Designing a small binder for an Actinomycetospora PAS domain

How can a small protein hold a surface that mixes oily side chains, charged groups and exposed loop backbone? That is the problem at this site on a PAS domain-containing protein from Actinomycetospora, where polar groups that give up water need new partners. All structures and binding effects described here are computed, and none has been measured.

Target sequence: MITSRDLAAIPRDTAGTLVDPVGAGRPVETALLDGAGVVVWVDDAWVAFCRANGGDPARAGIGCSYLALCDAAAATDRHSAIVASAIRAALRGDLPAPARIEVPCDAPTHPRVFDVLVSSRRDDRGRVLGATVTLSETEPAEPLLVSPGPAPPRPPTPRGCAGRPC

Starting binder: GFSFEEDSRFFRPLLPQYIFLKNPDLMSEEGLKNIKKRQEEGLEILEKRLKNFNPKDYSKETAKEKKEEIEKRIKVIRKILKILQ

Computed backbone of the complex, before any changes:
Amino acid sequence: MITSRDLAAIPRDTAGTLVDPVGAGRPVETALLDGAGVVVWVDDAWVAFCRANGGDPARAGIGCSYLALCDAAAATDRHSAIVASAIRAALRGDLPAPARIEVPCDAPTHPRVFDVLVSSRRDDRGRVLGATVTLSETEPAEPLLVSPGPAPPRPPTPRGCAGRPC
Amino acid sequence: GFSFEEDSRFFRPLLPQYIFLKNPDLMSEEGLKNIKKRQEEGLEILEKRLKNFNPKDYSKETAKEKKEEIEKRIKVIRKILKILQ
């Protein structure tokens, strides 16, 4: 019973064009999985993320087994293995609280890290219908020098100042 | 060479190039064009970054790592673009 009305209040962040990039919170991208781990619904933020990353916004992953994609990557990628394990636990009803997994997932020119939250999706009687997966980008570990921007922030006095890096 | 283990940050399930490799039928012609465009834009930025790289913008111990990271990203993008041909 998931509708766009349930998620309508989330601000858009299509590459930061509609949201104040300085003051806005990071968008939260949501996909709903069925009992087999197949994506059955995505929100507008998920579609915007797909478009911003060069994906196909018309499909945005609907009909794709997200669980199978994670399994396919798991042999060489422990982060994907952990996400797959969390999804399976959610589908079994074995998660007492949402599982939070930090997943590095780079843009072409810079690192990115996502908080991936996995939770069980339940009906009114508490039966598991599937899982909810949300993504939210966190701040990167190397905030300033990833791109050629303006000179680094000017610290105050350089000469012999204690606590100033050389 | 190219290896999924070394390059896993660029081939995780969130990324359209990974979806294309595993499920080409899930990617439209427009989607493929969008992946290429994003990679080409990134390549241009990184090549400029490498040309203008100045070790003095970093500590000595991190300058080598930063330059090697730029070079690695360029190599990965070129591999992705070749795969997408």
């Amino acid at each position: 019973m998931i509708t766009s009305r349930d998620l309508a209040a989330i601000p858009r962040d299509t590459a930061g064009t509609l949201v104040d990039p300085v003051g806005a919170g990071r968008p939260v991208e949501t996909a709903l999985l069925d009992g087999a781990g197949v994506v059955v619904w995505v929100d507008d933020a998920w579609v915007a993320f797909c478009r911003a990353n060069g994906g196909d916004p018309a499909r945005a992953g609907i009909g794709c087994s997200y669980l199978a994609l994670c399994d396919a990557a798991a042999a060489t990628d422990r982060h994907s293995a952990i996400v797959a394990s969390a999804i399976r636990a959610a589908l079994r009803g074995d998660l007492p609280a949402p599982a939070r997994i930090e997943v590095p997932c780079d843009a072409p020119t810079h690192p990115r890290v996502f908080d991936v939250l996995v939770s069980s999706r339940r009906d009114d009687r508490g039966r598991v219908l599937g899982a909810t997966v949300t993504l939210s980008e966190t701040e990167p570990a190397e905030p300033l020098l990833v791109s050629p921007g303006p000179a680094p922030p000017r610290p105050p006095t350089p000469r012999g100042c204690a606590g100033r890096p050389c | 060479g190219f290896s999924f283990e070394e390059d896993s940050r660029f081939f995780r399930p969130l990324l359209p190039q990974y979806i294309f490799l595993k499920n080409p039928d899930l990617m439209s012609e427009e989607g493929l064009k969008n992946i290429k465009k994003r990679q080409e834009e990134g390549l241009e930025i990184l090549e400029k970054r490498l040309k203008n790289f100045n070790p003095k913008d970093y500590s000595k111990e991190t300058a080598k790592e930063k330059k090697e990271e730029i070079e690695k990203r360029i190599k990965v993008i070129r591999k992705i673009l070749k795969i997408l041909q």

Substitutions are always in the binder, and target residues are identified as such. Each variant is compared with the working design, the best one so far.

Does E5->S/M27->Y/N34->L damage predicted binding? E5, in the binder's opening loop, rests on target T76, loop residue M27 grazes target D56, and N34 in helix 2 lies against target G54.

Prediction: It does; binding suffers. Y27 reaches target G54, G55 and R59, and L34 stays on target G54, but S5 has no lasting partner. The binder shifts and its R12 loses a hydrogen bond to target H79, so the losses may outweigh the added contact.

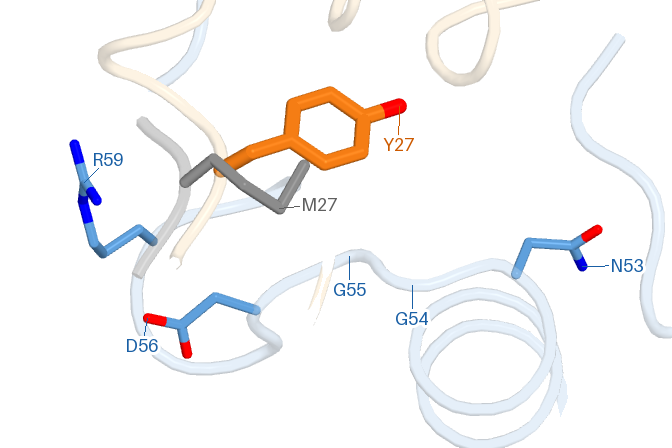
M27->Y near target G54, G55, D56 and R59, with the old side chain gray, the new one orange and target residues blue. Only one of the repeated predictions is pictured each time, with dashes for its possible hydrogen bonds; the text goes by what most predictions agree on, which may be fewer bonds.

With R9->F/R49->K/R73->I, would the complex be more or less stable? Loop residue R9 and helix 3 residue R73 both form salt bridges with target D106, while R49 in helix 2 hydrogen-bonds to the backbone of target T109.

Prediction: Far less stable. No reliable binding position emerges. Removing both positive partners of one aspartate is a plausible cause, although the three effects cannot be separated.

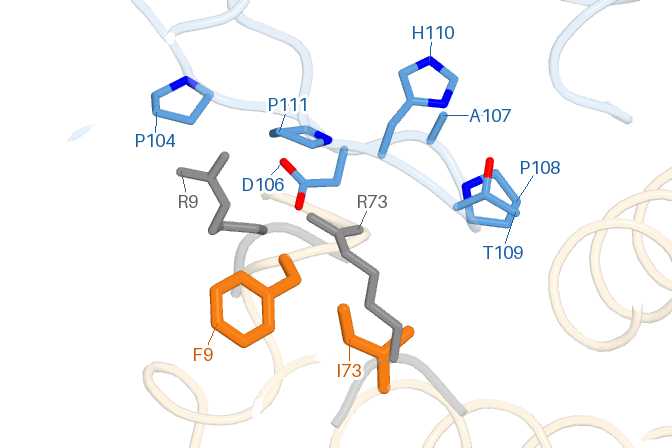
R9->F and R73->I laid onto the earlier pose, near target P104, D106 and T109.

Is L14->S/P16->V/N34->R expected to hold the target more firmly? Loop residue L14 touches target C105, F114 and L135, P16 in helix 1 meets target N53, G54 and G55, and N34 meets target G54.

Prediction: No, less firmly. R34 gains a hydrogen bond to the backbone of target G55, but S14 loses its contacts and V16 only brushes the target's tail in a shifted pose. Serine is probably too small and polar for leucine's oily patch.

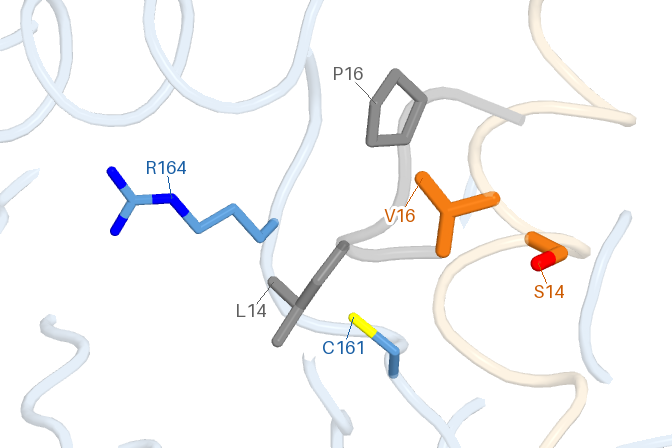
P16->V and L14->S, with the old binder laid onto the new pose, and target C161 and R164.

Is R73->V alone harmful to modelled binding? Besides pairing with target D106, this arginine hydrogen-bonds to the backbone of target A107 and lies against target T109 and H110.

Prediction: It is; binding suffers greatly, and the model finds no dependable pose. Valine has neither the charge, the hydrogen-bond donors nor the reach that this loop appears to require. Losing R73 could also explain the earlier R9->F/R49->K/R73->I result.

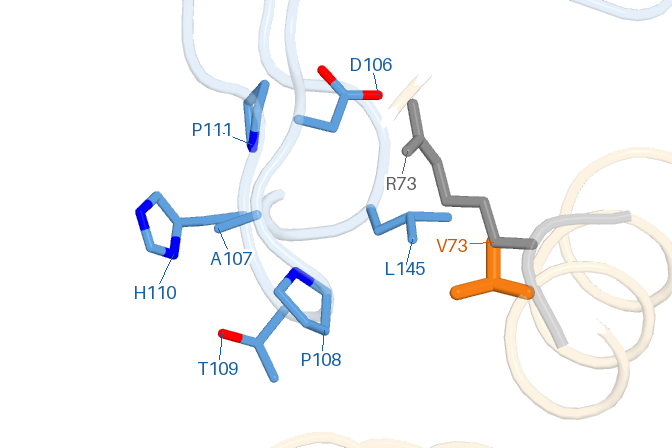
R73->V beside target D106, A107, T109 and H110.

Would R38->Y make the complex more or less stable? R38, in helix 2, hydrogen-bonds to target N53 and the backbone of target A52, touches target P108, and sits near the positive target R112.

Prediction: More stable, and this becomes the working design. Y38 keeps a hydrogen bond to target N53 and lies against target G54 and P108. Binder E30 and N34 also gain polar contacts with target R51. Tyrosine probably helps by removing charge repulsion while offering a broad packing surface.

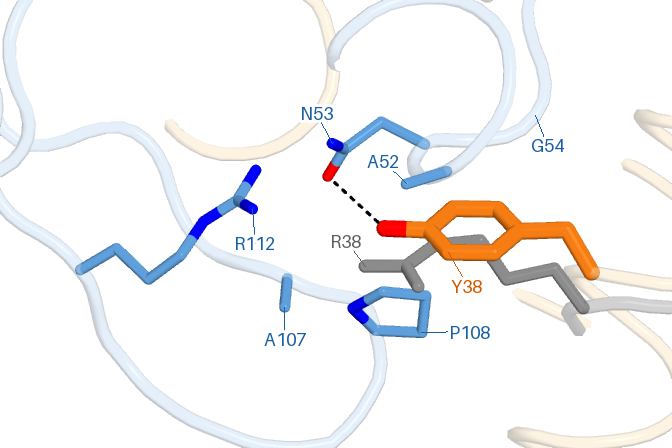
R38->Y among target A52, N53, G54, P108 and R112.

Is the target predicted to be bound more firmly after L15->I/P16->S/Y38->F? Loop residue L15 touches target C105, P16 now rests on target F49 and C50, and Y38 hydrogen-bonds to target N53.

Prediction: No, less firmly. The binder moves, I15 meets target Y66 and L69 instead, and S16 makes only glancing contacts. F38 keeps the ring's packing but has no hydroxyl for the hydrogen bond. Either that loss or the disturbed nonpolar contacts could be responsible.

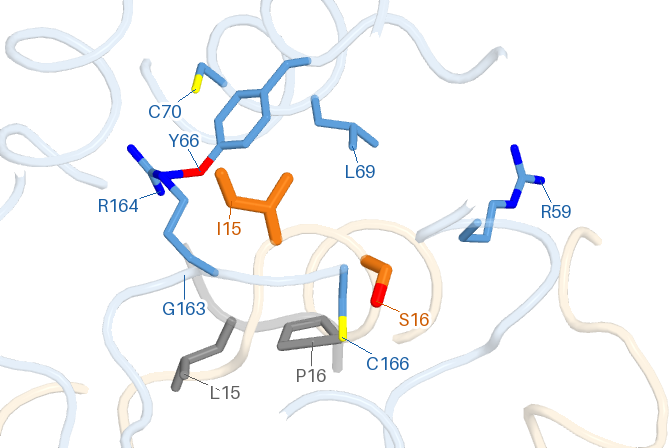
L15->I and P16->S, with the old binder laid onto the new pose, near target R59, Y66 and L69.

Does L15->T/M27->L/R49->M impair computed binding? L15 sits on target C105, M27 skims target D56, and R49 donates a hydrogen bond to the backbone of target T109.

Prediction: It does; binding suffers badly. L27 meets target D56 and M49 meets target V146, but T15 has no stable contact, and binder P16 leaves target F49 and C50 as the pose changes. A smaller, more polar residue at 15 and a missing donor at 49 may both contribute.

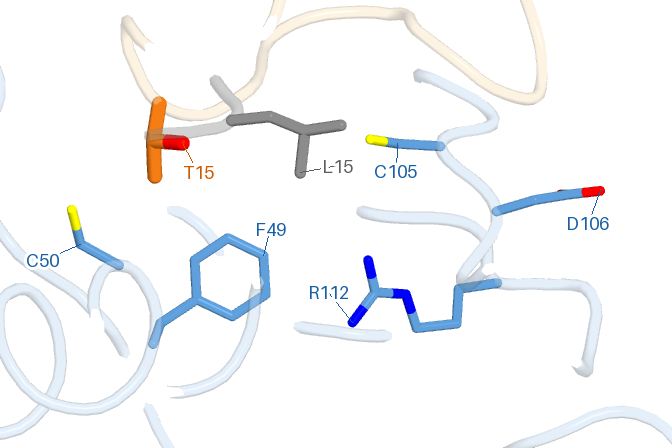
L15->T near target F49, C50 and C105.

If R12->F/I19->R/N23->Y goes in, is the complex more or less stable? Loop residue R12 forms a salt bridge with target D77 and hydrogen bonds with target H79 and the P104 backbone. I19, in helix 1, touches target G61, C64 and L69, and loop residue N23 grazes that leucine.

Prediction: Less stable. In an altered pose, F12 touches target V103 and C105 without the polar bonds, R19 approaches the like-charged target R59, and Y23 finds no regular partner. Charge seems to have left a place that suits it for one that does not.

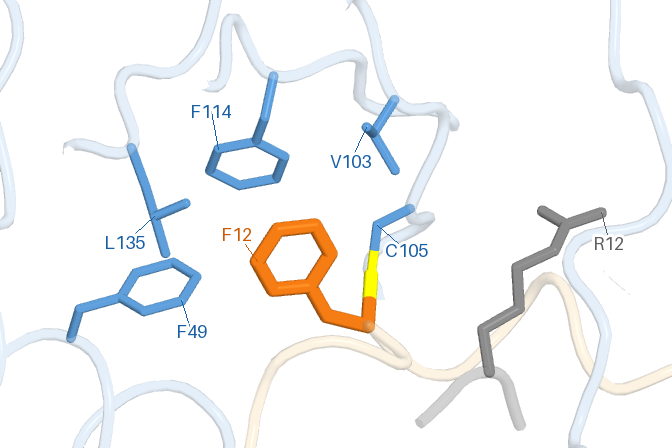
R12->F, with the old binder laid onto the new pose, near target V103, C105 and F114.

Is Y38->Q expected to give a firmer hold? The tyrosine hydrogen-bonds to target N53 and also covers target G54 and P108.

Prediction: No, a weaker one. Q38 hydrogen-bonds to the backbone of target A52 and still touches target P108, but leaves target N53 and G54. Since glutamine is also neutral, tyrosine's advantage likely involves its shape and bonding as well as its lack of charge.

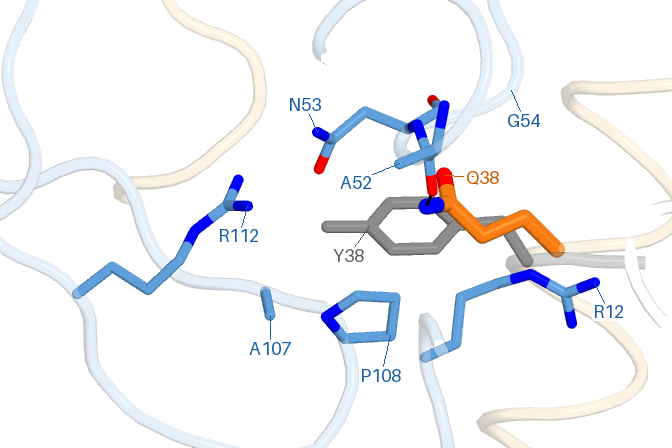
Y38->Q among target A52, N53, G54 and P108.

Is predicted binding hurt by Y38->Q/Q39->M/I77->T? Y38 spans target N53, G54 and P108, its neighbor Q39 just reaches target P108, and I77 in helix 3 rests on the same proline.

Prediction: It is; binding suffers. The pose changes and M39 gains contact with target P108, but Q38 leaves it and T77 only brushes it. Methionine apparently cannot make up for the packing lost on either side.

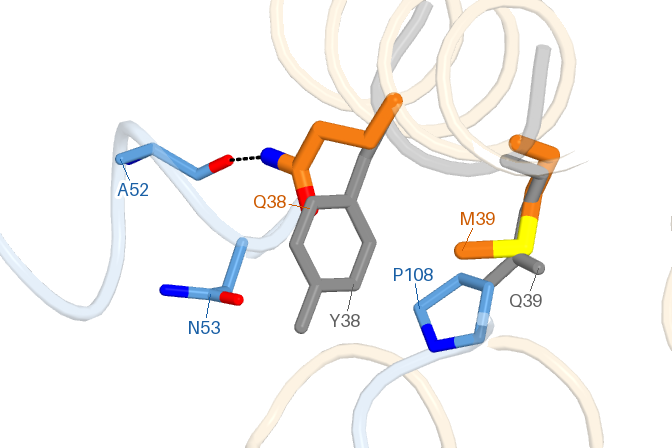
Y38->Q and Q39->M, with the old binder laid onto the new pose, near target A52, N53 and P108.

Would L14->F/Q17->A/L32->R raise or lower the stability of the complex? L14 now touches target Y66, V103, V116 and L135. Q17 in helix 1 skims target N53, G54 and G55, and L32 in helix 2 has no consistent contact.

Prediction: Raise it, and all three are carried forward. F14 lies among target Y66, S80, V83 and V103, A17 grazes target G54, and R32 stays off the interface. The larger ring may fill this mostly nonpolar pocket better, but its effect is not isolated.

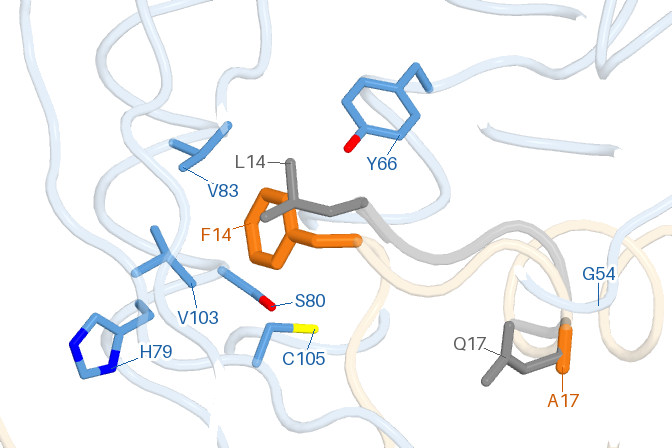
L14->F and Q17->A with target G54, Y66, S80, V83 and V103.

Is the S3->N/F14->L/Y38->M variant predicted to bind more firmly than the working design? Loop residue S3 has no regular partner, F14 occupies the pocket beside target Y66, and Y38 covers target N53, G54 and P108.

Prediction: No, far less firmly. The binder shifts, neither N3 nor L14 holds a contact, and M38 keeps only target P108. Removing two rings together may loosen both patches, although leucine did contact the target from position 14 in earlier designs.

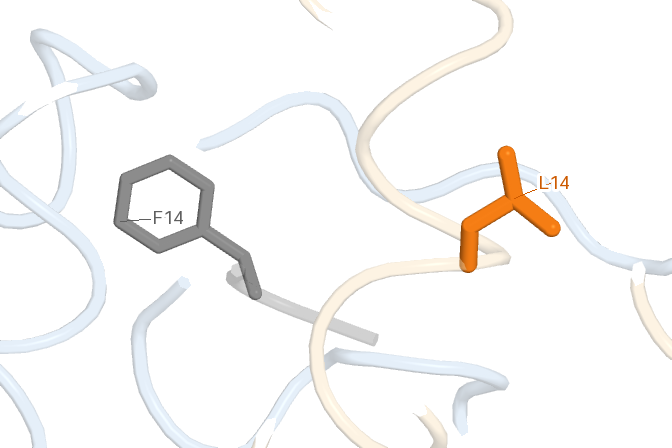
F14->L, with the old binder laid onto the new pose and no target residue close enough to draw.

Does N34->L/K37->E/I77->F damage modelled binding? N34 now hydrogen-bonds to the backbones of target R51 and G55, K37 in helix 2 has no lasting contact, and I77 touches target P108.

Prediction: It does, severely. In a displaced pose, L34 touches target P57, E37 remains unpaired and F77 stays on target P108. Leucine's side chain cannot replace the amide's hydrogen bonds, a likely cost, though the charge reversal and bulkier ring may matter too.

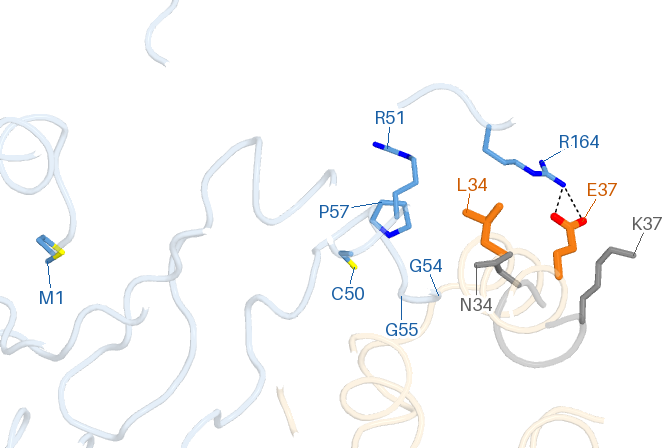
N34->L and K37->E with target R51, G54, G55 and P57.

With E6->G/I35->S/D57->K, is the complex more or less stable? I35, in helix 2, lies against target G55, while loop residues E6 and D57 have no steady partners.

Prediction: More stable, so this becomes the working design. S35 hydrogen-bonds to the backbone of target G54, and binder E30 settles against target P57. A small hydroxyl plausibly suits the exposed glycine backbone. G6 and K57 stay clear of the target, though indirect effects from them remain possible.

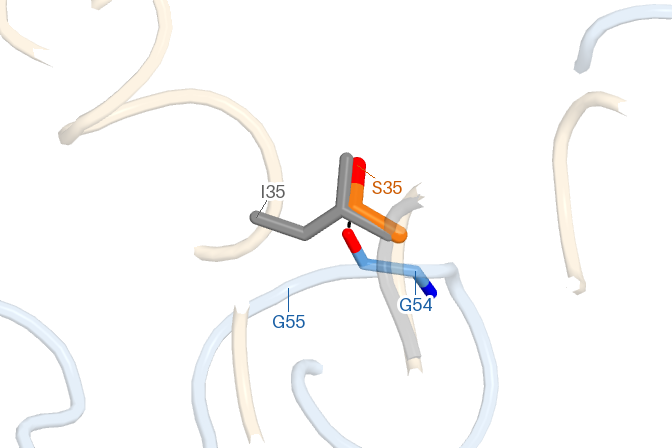
I35->S beside target G54 and G55.

Does I19->D tighten the predicted hold on the target? The isoleucine nestles among target G61, C64, Y66 and L69.

Prediction: No, the hold is much weaker. D19 keeps none of those contacts, the pose changes, and neighboring binder F20 leaves target G61 and C64. Burying a carboxylate against this largely nonpolar surface probably costs too much lost hydration.

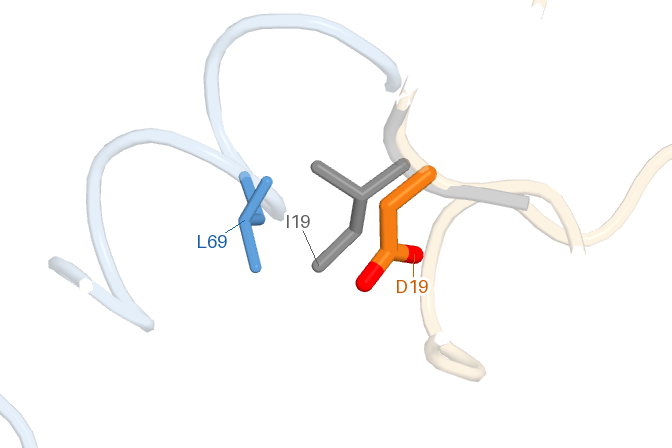
I19->D, with the old binder laid onto the new pose, near target L69.

Is F10->Y/Q39->E/I77->P detrimental to computed binding? Loop residue F10 rests on target D106, Q39 grazes target P108, and I77 lies against that proline.

Prediction: It is; binding suffers. Y10 only skims target D106, E39 remains marginal, and P77 loses touch with target P108. Proline may also distort helix 3, which would fit binder R73 losing contact with target T109.

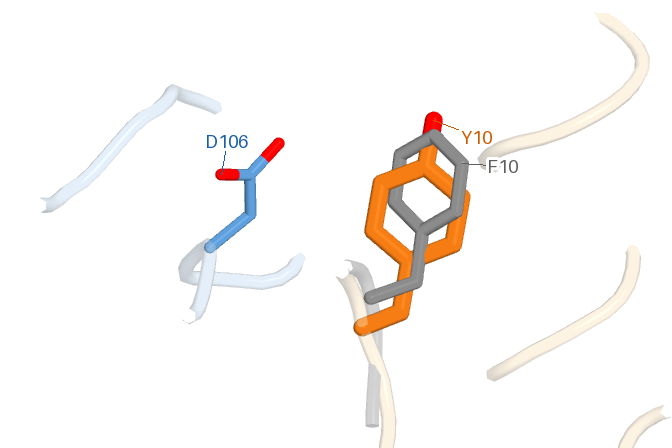
F10->Y beside target D106.

Would S8->P/F14->L/F20->Y leave the complex more or less stable? Loop residue S8 hydrogen-bonds to the backbone of target T76 and touches target D77. F14 contacts target Y66, C70, S80, V83 and V103, and F20 in helix 1 covers target D56, R59, G61 and C64.

Prediction: About equally stable, so the working design stays. P8 loses the hydrogen bond, and L14 retains only target V103 and a backbone hydrogen bond to target Y66. Y20 keeps its packing and adds a hydrogen bond to the backbone of target G61. Gains and losses may cancel, or leucine may simply be adequate here.

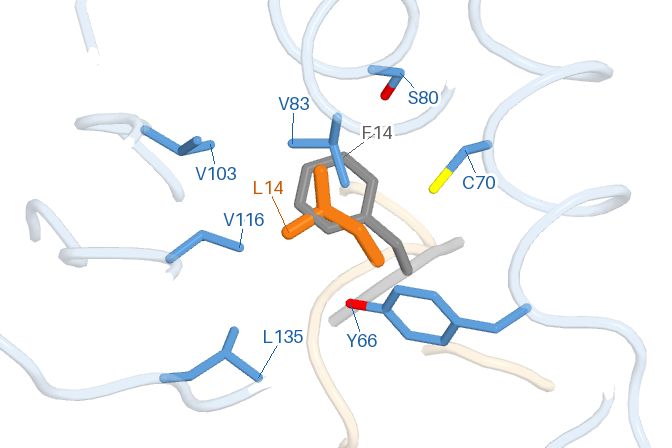
F14->L among target Y66, C70, S80, V83 and V103.

The best design overall carries E6->G/L14->F/Q17->A/L32->R/I35->S/R38->Y/D57->K. It is predicted to bind far better than the starting binder, with a confidently modelled interface.

Final binder: GFSFEGDSRFFRPFLPAYIFLKNPDLMSEEGRKNSKKYQEEGLEILEKRLKNFNPKKYSKETAKEKKEEIEKRIKVIRKILKILQ

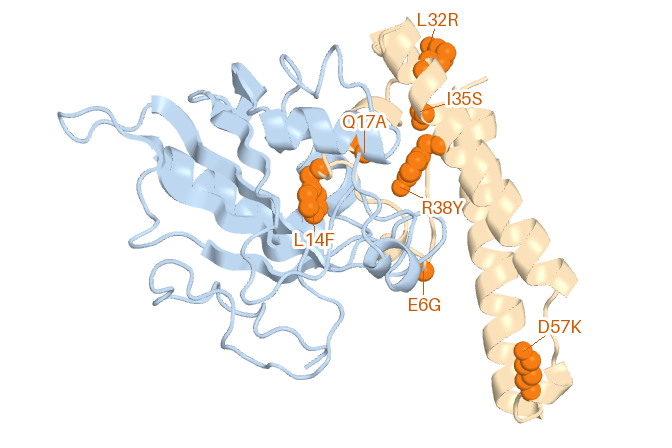
The whole final complex, with the target pale blue, the binder pale orange and side chains that differ from the start as orange spheres.

What does this target want from a binder? Single substitutions give the clearest evidence: the predictions favor arginine at binder position 73 for target D106 and its loop, nonpolar isoleucine at 19 for target C64, Y66 and L69, and tyrosine at 38 between target N53 and P108.

With less certainty, they favor arginines at binder positions 9 and 12 for target D106 and D77, and at 49 for the target T109 backbone. Nonpolar residues suit binder positions 14, 15, 16 and 77, with phenylalanine or possibly leucine at 14 and a ring at 20. Asparagine at 34 and serine at 35 suit the exposed backbone around target R51, G54 and G55.

The predictions argue against charge at binder position 19, positive charge near target R112, small polar residues at 14 to 16, and trading well-partnered arginines or N34 for oily side chains.